The target is a bacterial GTP pyrophosphokinase.

Target sequence: MENNACLIEDAKVLLFKQIQEDSIPLRTLMAYYRCAIMEVETKFRVLNEEFSIEREHNPIETIKSRLKSPESIINKLQSRNLPLTVQSIETNLFDIAGIRVICSFQNDIYLLAEYLLSQDDIELVEIKDYIKTPKENGYRSLHLIVKVPIFLHEEKRSMNVEVQFRTIAMDSWASLEHKIRYKKELDEQTLKTINDDLLECALLSARLDEKMEKVHQQSMKKS

Starting minibinder sequence: MTNAEKYDEKLDELVMLLIELAKVPPGSKRAKELEKMISDTIMMIKALILFKQMGFKPGGDDY

Predicted complex (target, then binder):
């Protein structure tokens, strides 16, 4: 009895050490995505500095970033019935590195997206314009997937980064919608009522952004 | 469940799968099924290791 438990525990120690060594490619990939986040964040921080000098209005409120956790990566591969391999991550997932730019006004979103895409080292992979075509639940945002170079000691690599542009109101709605739904099991009637009310809130948010854009444009005409 | 408990559970699963693989003919349909399950389990263990090593927080991918 005790000899079998010792042998199993010894086997687990040896397996763990081997798996730890074999995890280097995945760790390296994740570190490269962190580098890609830095590259894209820096581009927006530079623009932020320029706008602060030349303009009375800075379109950027907040720059946020995140690296998708390994658990979330596994869950996403599983939900799509994809292989649990580093190669599968590289070829199928484009949102491992995420940046969210919170903007003052809705037209600022398109201004900032255009500035990003004008960079010599940025390649556009995909656009999803949920501002023009909101999701069924009312979600509004502009999503870009771009390729950005990272310059490592011995090589240059092209990395996918997802950039989400939102106004303050869009971000508020998305954040609150997420909190309302998180880990809740609700009956069908309650879910329908909540879904209908959240959609109404999204429409009100869109009207707010539209009116604020008009006010902003009126304020700039004198100059 | 803590990450330490998740590690131990996955390592137990891996050991069990390796024992079962040793009992079946190499190249059989069952061996191929077990090899895929072993590969998947190893990848999940890698994810748990990296979660700790890279400083990820419990609860998801917040900006």
């Amino acid at each position: 009895m005790e000899n079998n438990a010792c042998l199993i525990e010894d086997a687990k120690v040896l397996l763990f050490k081997q798996i730890q060594e074999d995890s280097i490619p995945l760790r390296t990939l994740m570190a490269y995505y962190r580098c890609a986040i830095m590259e894209v964040e820096t581009k927006f921080r530079v623009l932020n500095e320029e706008f602060s000098i030349e303009r009375e209005h800075n379109p950027i409120e907040t720059i946020k970033s995140r690296l998708k956790s390994p658990e979330s990566i596994i869950n996403k591969l599983q939900s799509r019935n994809l292989p649990l391999t580093v190669q599968s991550i590289e070829t199928n997932l484009f949102d491992i590195a995420g940046i969210r730019v919170i903007c003052s006004f809705q037209n600022d979103i398109y201004l900032l997206a255009e500035y990003l895409l004008s960079q010599d080292d940025i390649e556009l992979v995909e656009i999803k314009d949920y501002i023009k075509t909101p999701k069924e639940n009312g979600y509004r945002s502009l999503h870009l997937i771009v390729k950005v170079p990272i310059f490592l000691h011995e090589e240059k690599r092209s990395m996918n980064v997802e950039v989400q542009f939102r106004t303050i109101a869009m971000d508020s709605w998305a954040s609150l919608e997420h909190k309302i739904r998180y880990k809740k099991e609700l009956d069908e009637q309650t879910l329908k009522t909540i879904n209908d009310d959240l959609l109404e809130c999204a429409l009100l948010s869109a009207r707010l952004d539209e009116k604020m854009e008009k006010v902003h444009q009126q304020s700039m005409k004198k100059s | 469940m803590t990450n330490a408990e998740k590690y131990d559970e996955k390592l137990d699963e891996l050991v069990m799968l390796l024992i079962e693989l040793a009992k079946v003919p190499p190249g059989s349909k069952r061996a191929k099924e077990l090899e895929k399950m072993i590969s998947d389990t190893i990848m999940m263990i890698k994810a748990l290791i990296l979660f700790k090593q890279m400083g990820f927080k419990p609860g998801g991918d917040d900006y």

All structures and binding changes described here were predicted by computation, and none was observed in an experiment.

## Mutant 1: M43L and L50S

Modelling M43L with L50S suggested far poorer binding than the starting baseline. Both positions lay in binder helix 2, where M43 had rested against target L26, L84 and T85, and L50 against target L26 and R27. The mutant could not be placed reliably on the target. Small, polar serine probably gave up hydrophobic contact, although M43L may also have contributed.

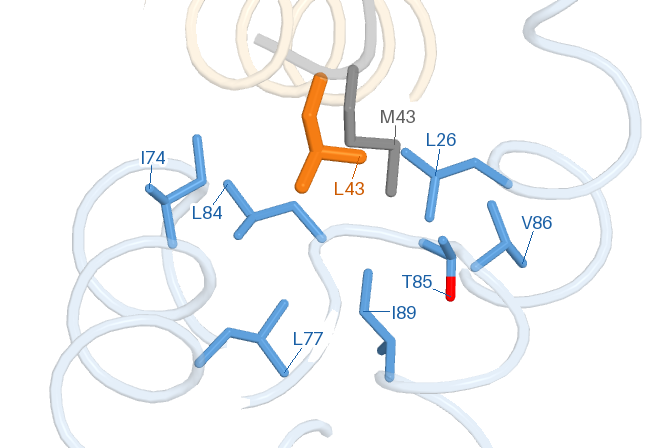
M43L amid target residues including L26, I74, L84 and T85, with the old side chain gray, the new one orange and the target's residues blue. Here and below, any dashes link polar atoms that lie close in one sampled model; the discussion ignores those that don't recur across predictions.

## Mutant 2: L50I and Y63E

The L50I and Y63E mutant was compared with the baseline, and its predicted binding was about equivalent. Isoleucine kept the contacts with target L26 and R27 and added S23 and P70. At the binder's tail, Y63 had covered target K64 to R66 and G98 to R100, whereas glutamate found no lasting partner. Either the tyrosine mattered little or the substitutions offset each other. Neither was kept.

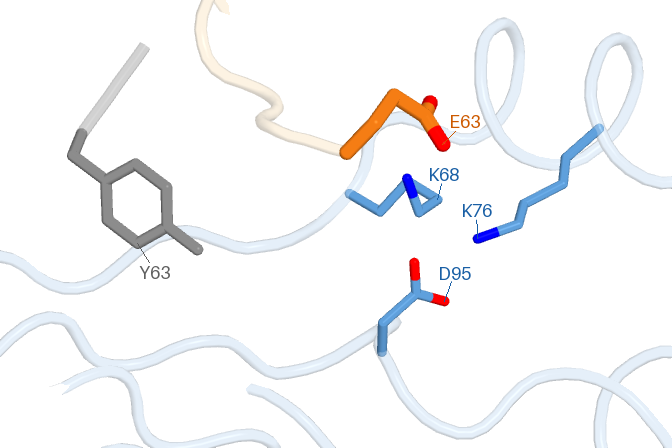
Y63E near target K68, K76 and D95, with the old binder superimposed on the new pose.

## Mutant 3: L14D and L18Q

Between the baseline and the mutant carrying L14D and L18Q, the better predicted binder was the baseline, by a wide margin. Both helix 1 leucines had leaned on target L15, and their replacement left no trustworthy model of the complex. Charged and polar groups are costly to bury against a leucine, which may explain the loss.

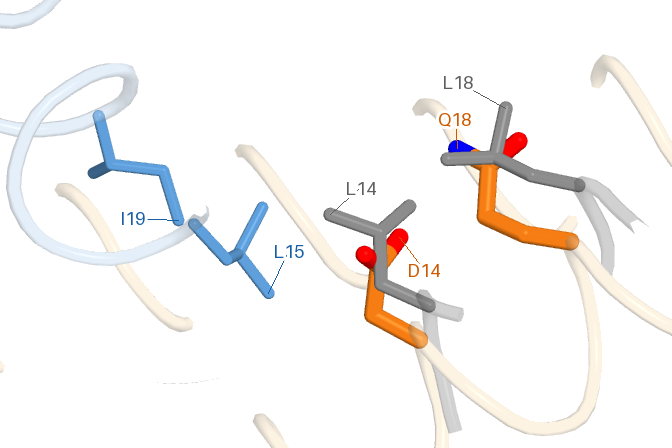
L14D and L18Q beside target L15 and I19.

## Mutant 4: L50V and D62Y

Adding L50V and D62Y was predicted to tighten binding, and this mutant became the baseline. Valine held on to target L26 and R27 and also met P70, while binder Q53 and M54 gained packing against target R27. The shorter side chain may have let helix 2 settle more closely. In the binder's tail, D62 had only grazed target R66, and tyrosine merely brushed R66 and H178, so the contacts said little about its share.

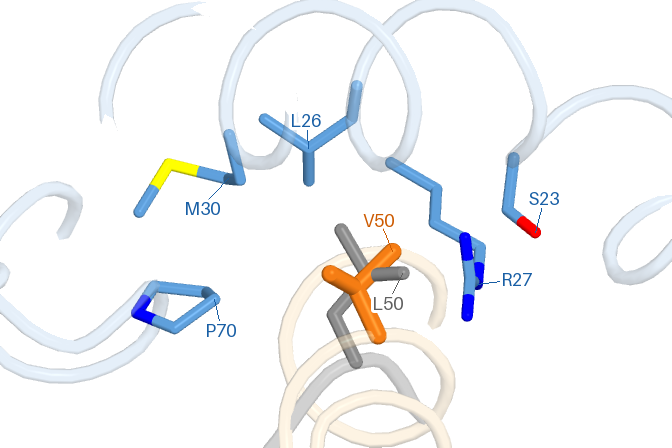
L50V among target S23, L26, R27, M30 and P70.

## Mutant 5: K46Y and M54Q

With K46Y and M54Q built into helix 2, the binder was expected to be a much looser partner, so the baseline stood. Tyrosine stayed against target D22 and S23 and reached I19, but removed a positive charge beside the aspartate. M54 had lain against target R27 and M30, and glutamine gave up that packing, hydrogen bonding to target R34 and the R27 backbone. Binder I42 also lost target I19. The polar contacts apparently could not repay the lost packing or charge.

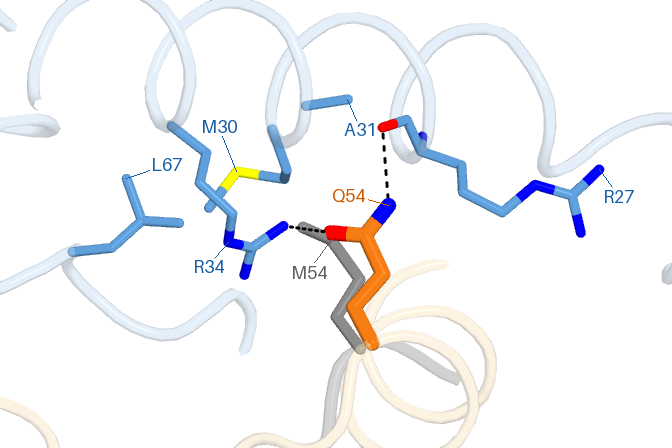
M54Q with target R27, M30, A31, R34 and L67.

## Mutant 6: D40G and Q53M

Calculations on D40G with Q53M pointed to poorer binding, and both helix 2 substitutions were dropped. Methionine touched target R27 just as glutamine had. D40 had rested on target L84, but glycine only skimmed that area, and binder M43 came away from target L26 and L84. Glycine tends to destabilize helices, making it the likelier cause, though it was not tested alone.

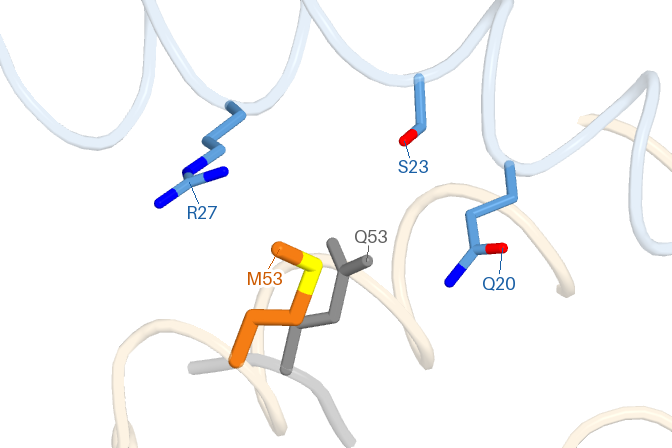
Q53M alongside target Q20, S23 and R27.

## Mutant 7: M43Y and I45F

Set against the baseline, the M43Y and I45F mutant was judged far worse in computed binding. On helix 2, tyrosine retained methionine's contacts with target L26, I74, L84 and T85, and phenylalanine kept target I19 while adding F16. The losses appeared nearby, as binder I42, I49 and V50 parted from target I19, F16 and P70, respectively. One or both rings may have propped the helix away from the surface.

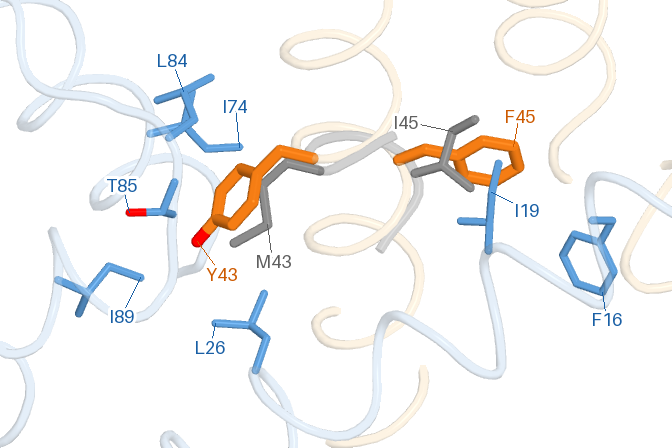
M43Y and I45F with target residues including F16, I19, L26, I74 and L84.

## Mutant 8: F51Q and F56M

Of the baseline and the mutant with F51Q and F56M, the mutant was the better predicted binder, and it became the new baseline. In helix 2, F51 had simply touched target S69. Glutamine hydrogen bonded to target S69 and E71, including the E71 backbone, and lay against P70, suggesting that an amide suited this polar edge. In the binder's loop, M56 kept phenylalanine's contacts with target L67, S69 and P70 but not K68. Binder M44 and L48 also joined the interface at target E71.

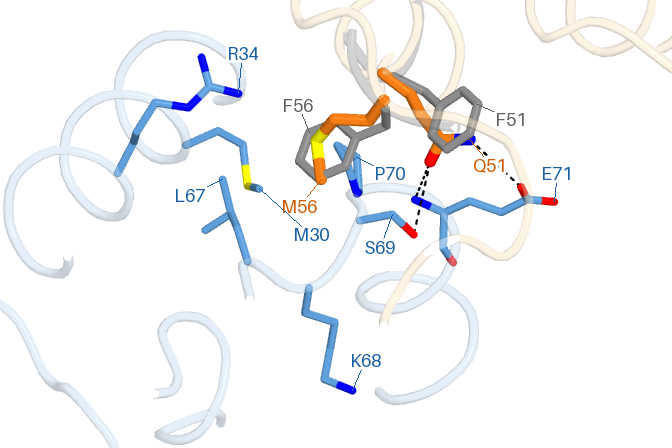
F51Q and F56M along the target stretch from L67 to E71.

## Mutant 9: I42P and I49W

Introducing I42P and I49W was expected to weaken binding greatly. I42 had sat against target I19, while proline made no stable contact and, lacking a backbone NH, probably disturbed helix 2. Tryptophan preserved the contacts of I49 with target F16 and Q20 but also let go of I19. On helix 1, binder D8 lost its salt bridge to target K12, hinting at a wider shift.

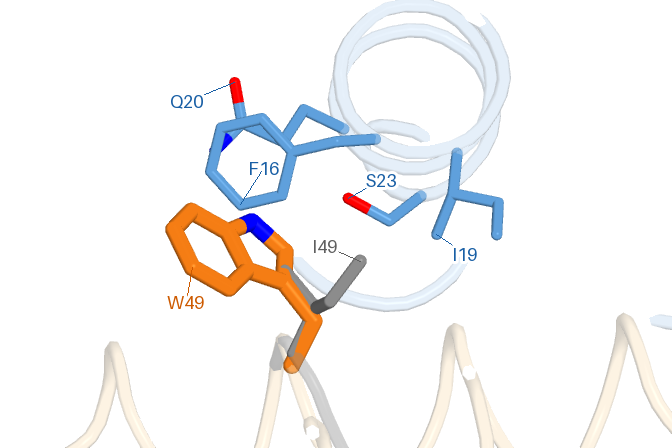
I49W facing target F16, I19, Q20 and S23.

## Mutant 10: Q51K and M56L

Engineering in Q51K and M56L gave the target a looser predicted partner. Lysine formed a salt bridge with target E71 but gave up glutamine's hydrogen bonds to S69 and the E71 backbone. Leucine kept target L67 and P70 but lost S69, and binder D61 lost its bond to that serine's backbone. A new charge pair seemingly did not make up for the reduced contact around target S69.

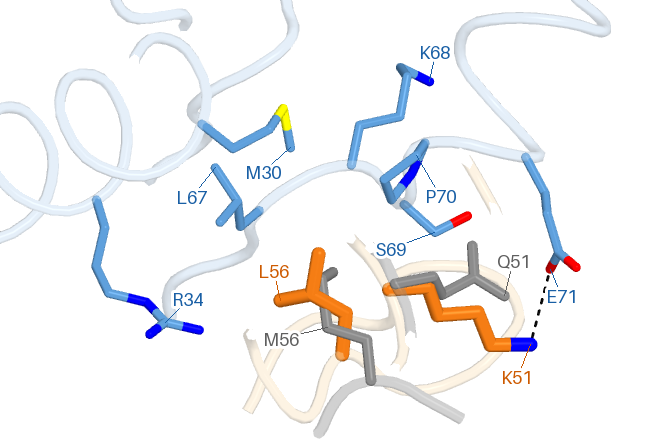
Q51K and M56L near target L67, K68, S69, P70 and E71.

## Mutant 11: V15W and M43L

Modelling V15W with M43L indicated poorer binding. On helix 1, V15 had made only glancing contact, whereas tryptophan pressed against target K12 and L15. Its bulk may have been disruptive, since binder D8 and D12 both lost their salt bridges to target K12, and binder L14 left target L15. Leucine at position 43 kept target I74 and L84 but no longer reached T85, so either substitution could have been responsible.

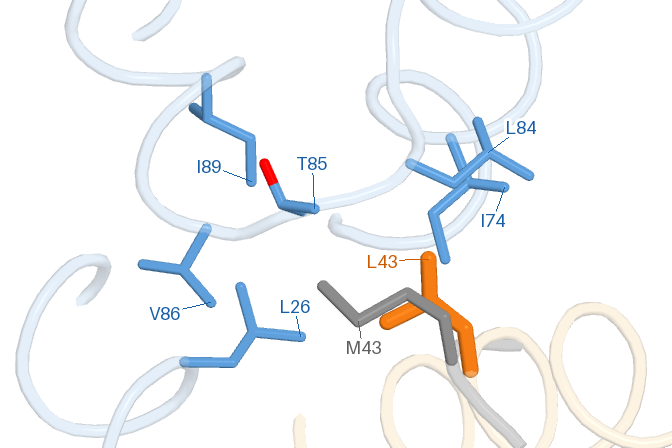
M43L with target L26, I74, L84, T85, V86 and I89.

## Mutant 12: K6Y and V50D

The K6Y and V50D mutant was weighed against the baseline, and its predicted binding was far worse. On helix 1, K6 had formed a salt bridge with target E71, while tyrosine had no consistent partner. Aspartate stayed beside target R27 and P70 but lost valine's contact with L26. Together with the earlier serine mutant, this suggested that position 50 needed a hydrophobic side chain, even with an arginine nearby.

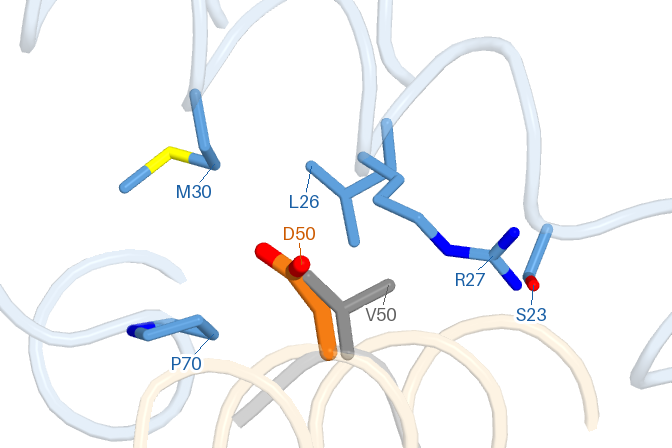
V50D among target S23, L26, R27, M30 and P70.

## Mutant 13: D12E and I45V

Between the baseline and the D12E and I45V mutant, predicted binding favored neither, and the baseline was retained. Glutamate on helix 1 preserved the salt bridge to target K12 and added packing against it. Valine on helix 2 met target I19 as isoleucine had. Both positions appeared to tolerate a small change in size when their chemistry was conserved.

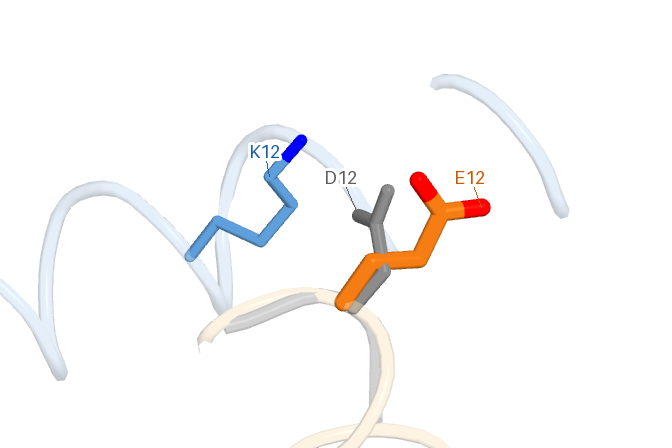
D12E next to target K12.

## Mutant 14: K46Y and A47F

Putting K46Y and A47F into helix 2 was predicted to weaken binding. A47 had touched only target P70, and phenylalanine extended to L26, I73, I74 and I89 as well. Tyrosine again added target I19 while removing the charge beside target D22. Meanwhile, binder K6, L11 and L18 lost target E71, F16 and L15, respectively. The local gains may have come at the cost of seating helix 1.

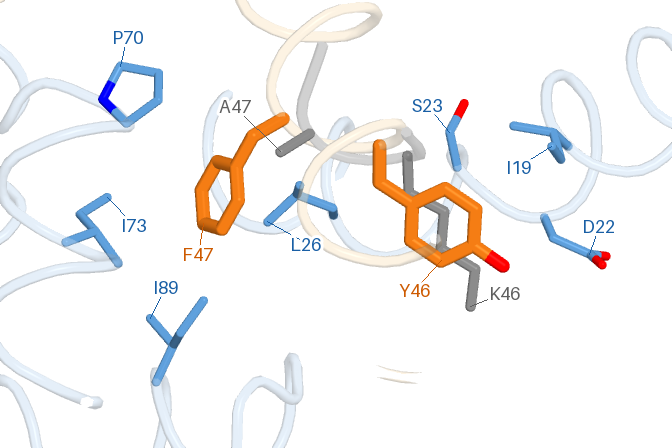
K46Y and A47F with target I19, D22, S23, L26, P70, I73 and I89.

## Mutant 15: Y7L and A47M

With Y7L and A47M installed, the binder was expected to hold the target about as tightly as before, and neither was carried forward. Leucine on helix 1 took over tyrosine's contact with target F16. Methionine reached beyond target P70 to L26, I73 and I74, so position 47 seemed to have room for a flexible chain. Any benefit may have been cancelled as binder M43 lost target I74, and binder M44 and L48 lost target E71.

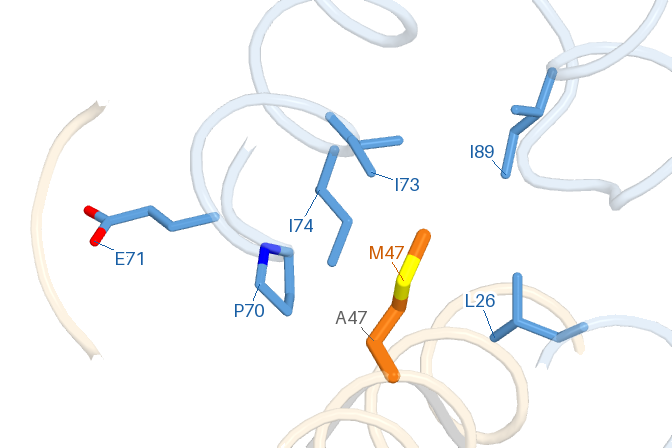
A47M amid target L26, P70, E71, I73, I74 and I89.

## Mutant 16: M56R and Y62H

Calculations on the loop substitutions M56R and Y62H suggested poorer binding. Arginine exchanged methionine's packing against target L67, S69 and P70 for a hydrogen bond to the L67 backbone. Y62 had scarcely reached target S65 and R66, and histidine made no persistent contact. The lost packing at position 56 was therefore the more plausible cause.

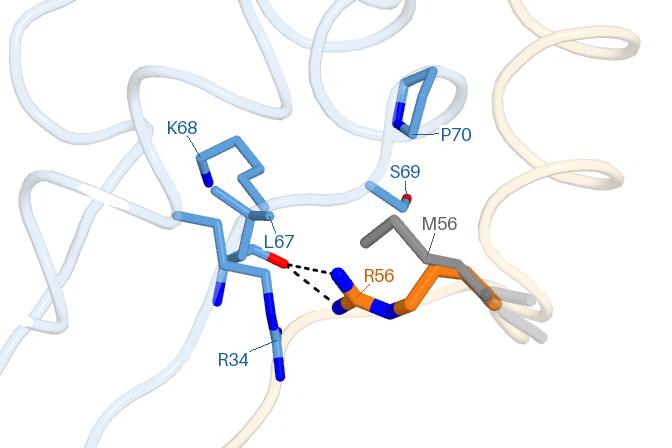
M56R near target R34, L67, K68, S69 and P70.

## The resulting design

The best design was mutant 8, which carried L50V, F51Q, F56M and D62Y and was predicted to bind far better than the start, with a confidently modelled interface.

Final sequence: MTNAEKYDEKLDELVMLLIELAKVPPGSKRAKELEKMISDTIMMIKALIVQKQMGMKPGGDYY

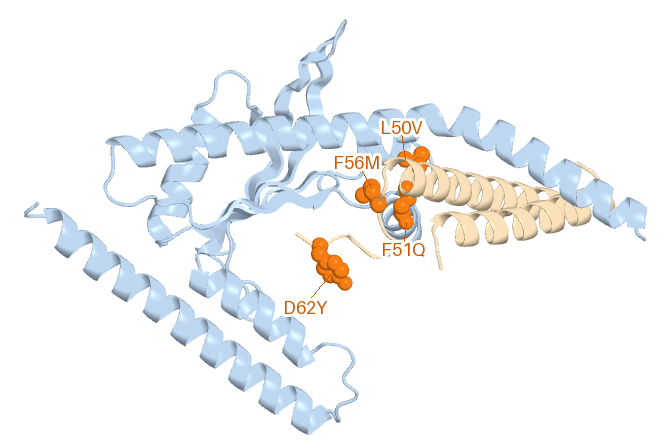
The whole final complex, with the target pale blue, the binder pale orange and the side chains that differ from the start as orange spheres.

Because substitutions always came in pairs, preferences at single positions remained inferences. On binder helix 1, the predictions favored hydrophobic side chains at 7, 11, 14 and 18 against target L15 and F16, acidic ones at 8 and 12 for target K12, and lysine at 6 for target E71.

On helix 2, they favored aliphatic residues at 42, 45 and 49 around target I19, methionine at 43 near target I74 and L84, and lysine at 46 beside target D22. A compact hydrophobic residue such as valine suited position 50. The target stretch from L67 to E71 was best served by hydrogen-bonding glutamine at binder position 51 together with flexible, nonpolar methionine at 56.

Binder positions 7, 12, 45, 47 and 63 showed some latitude. The predictions argued against polar or charged residues at 14, 18, 50, 54 and 56, glycine or proline within helix 2, and aromatic rings at 15, 43, 45, 46, 47 or 49, where added bulk repeatedly came with contacts lost elsewhere.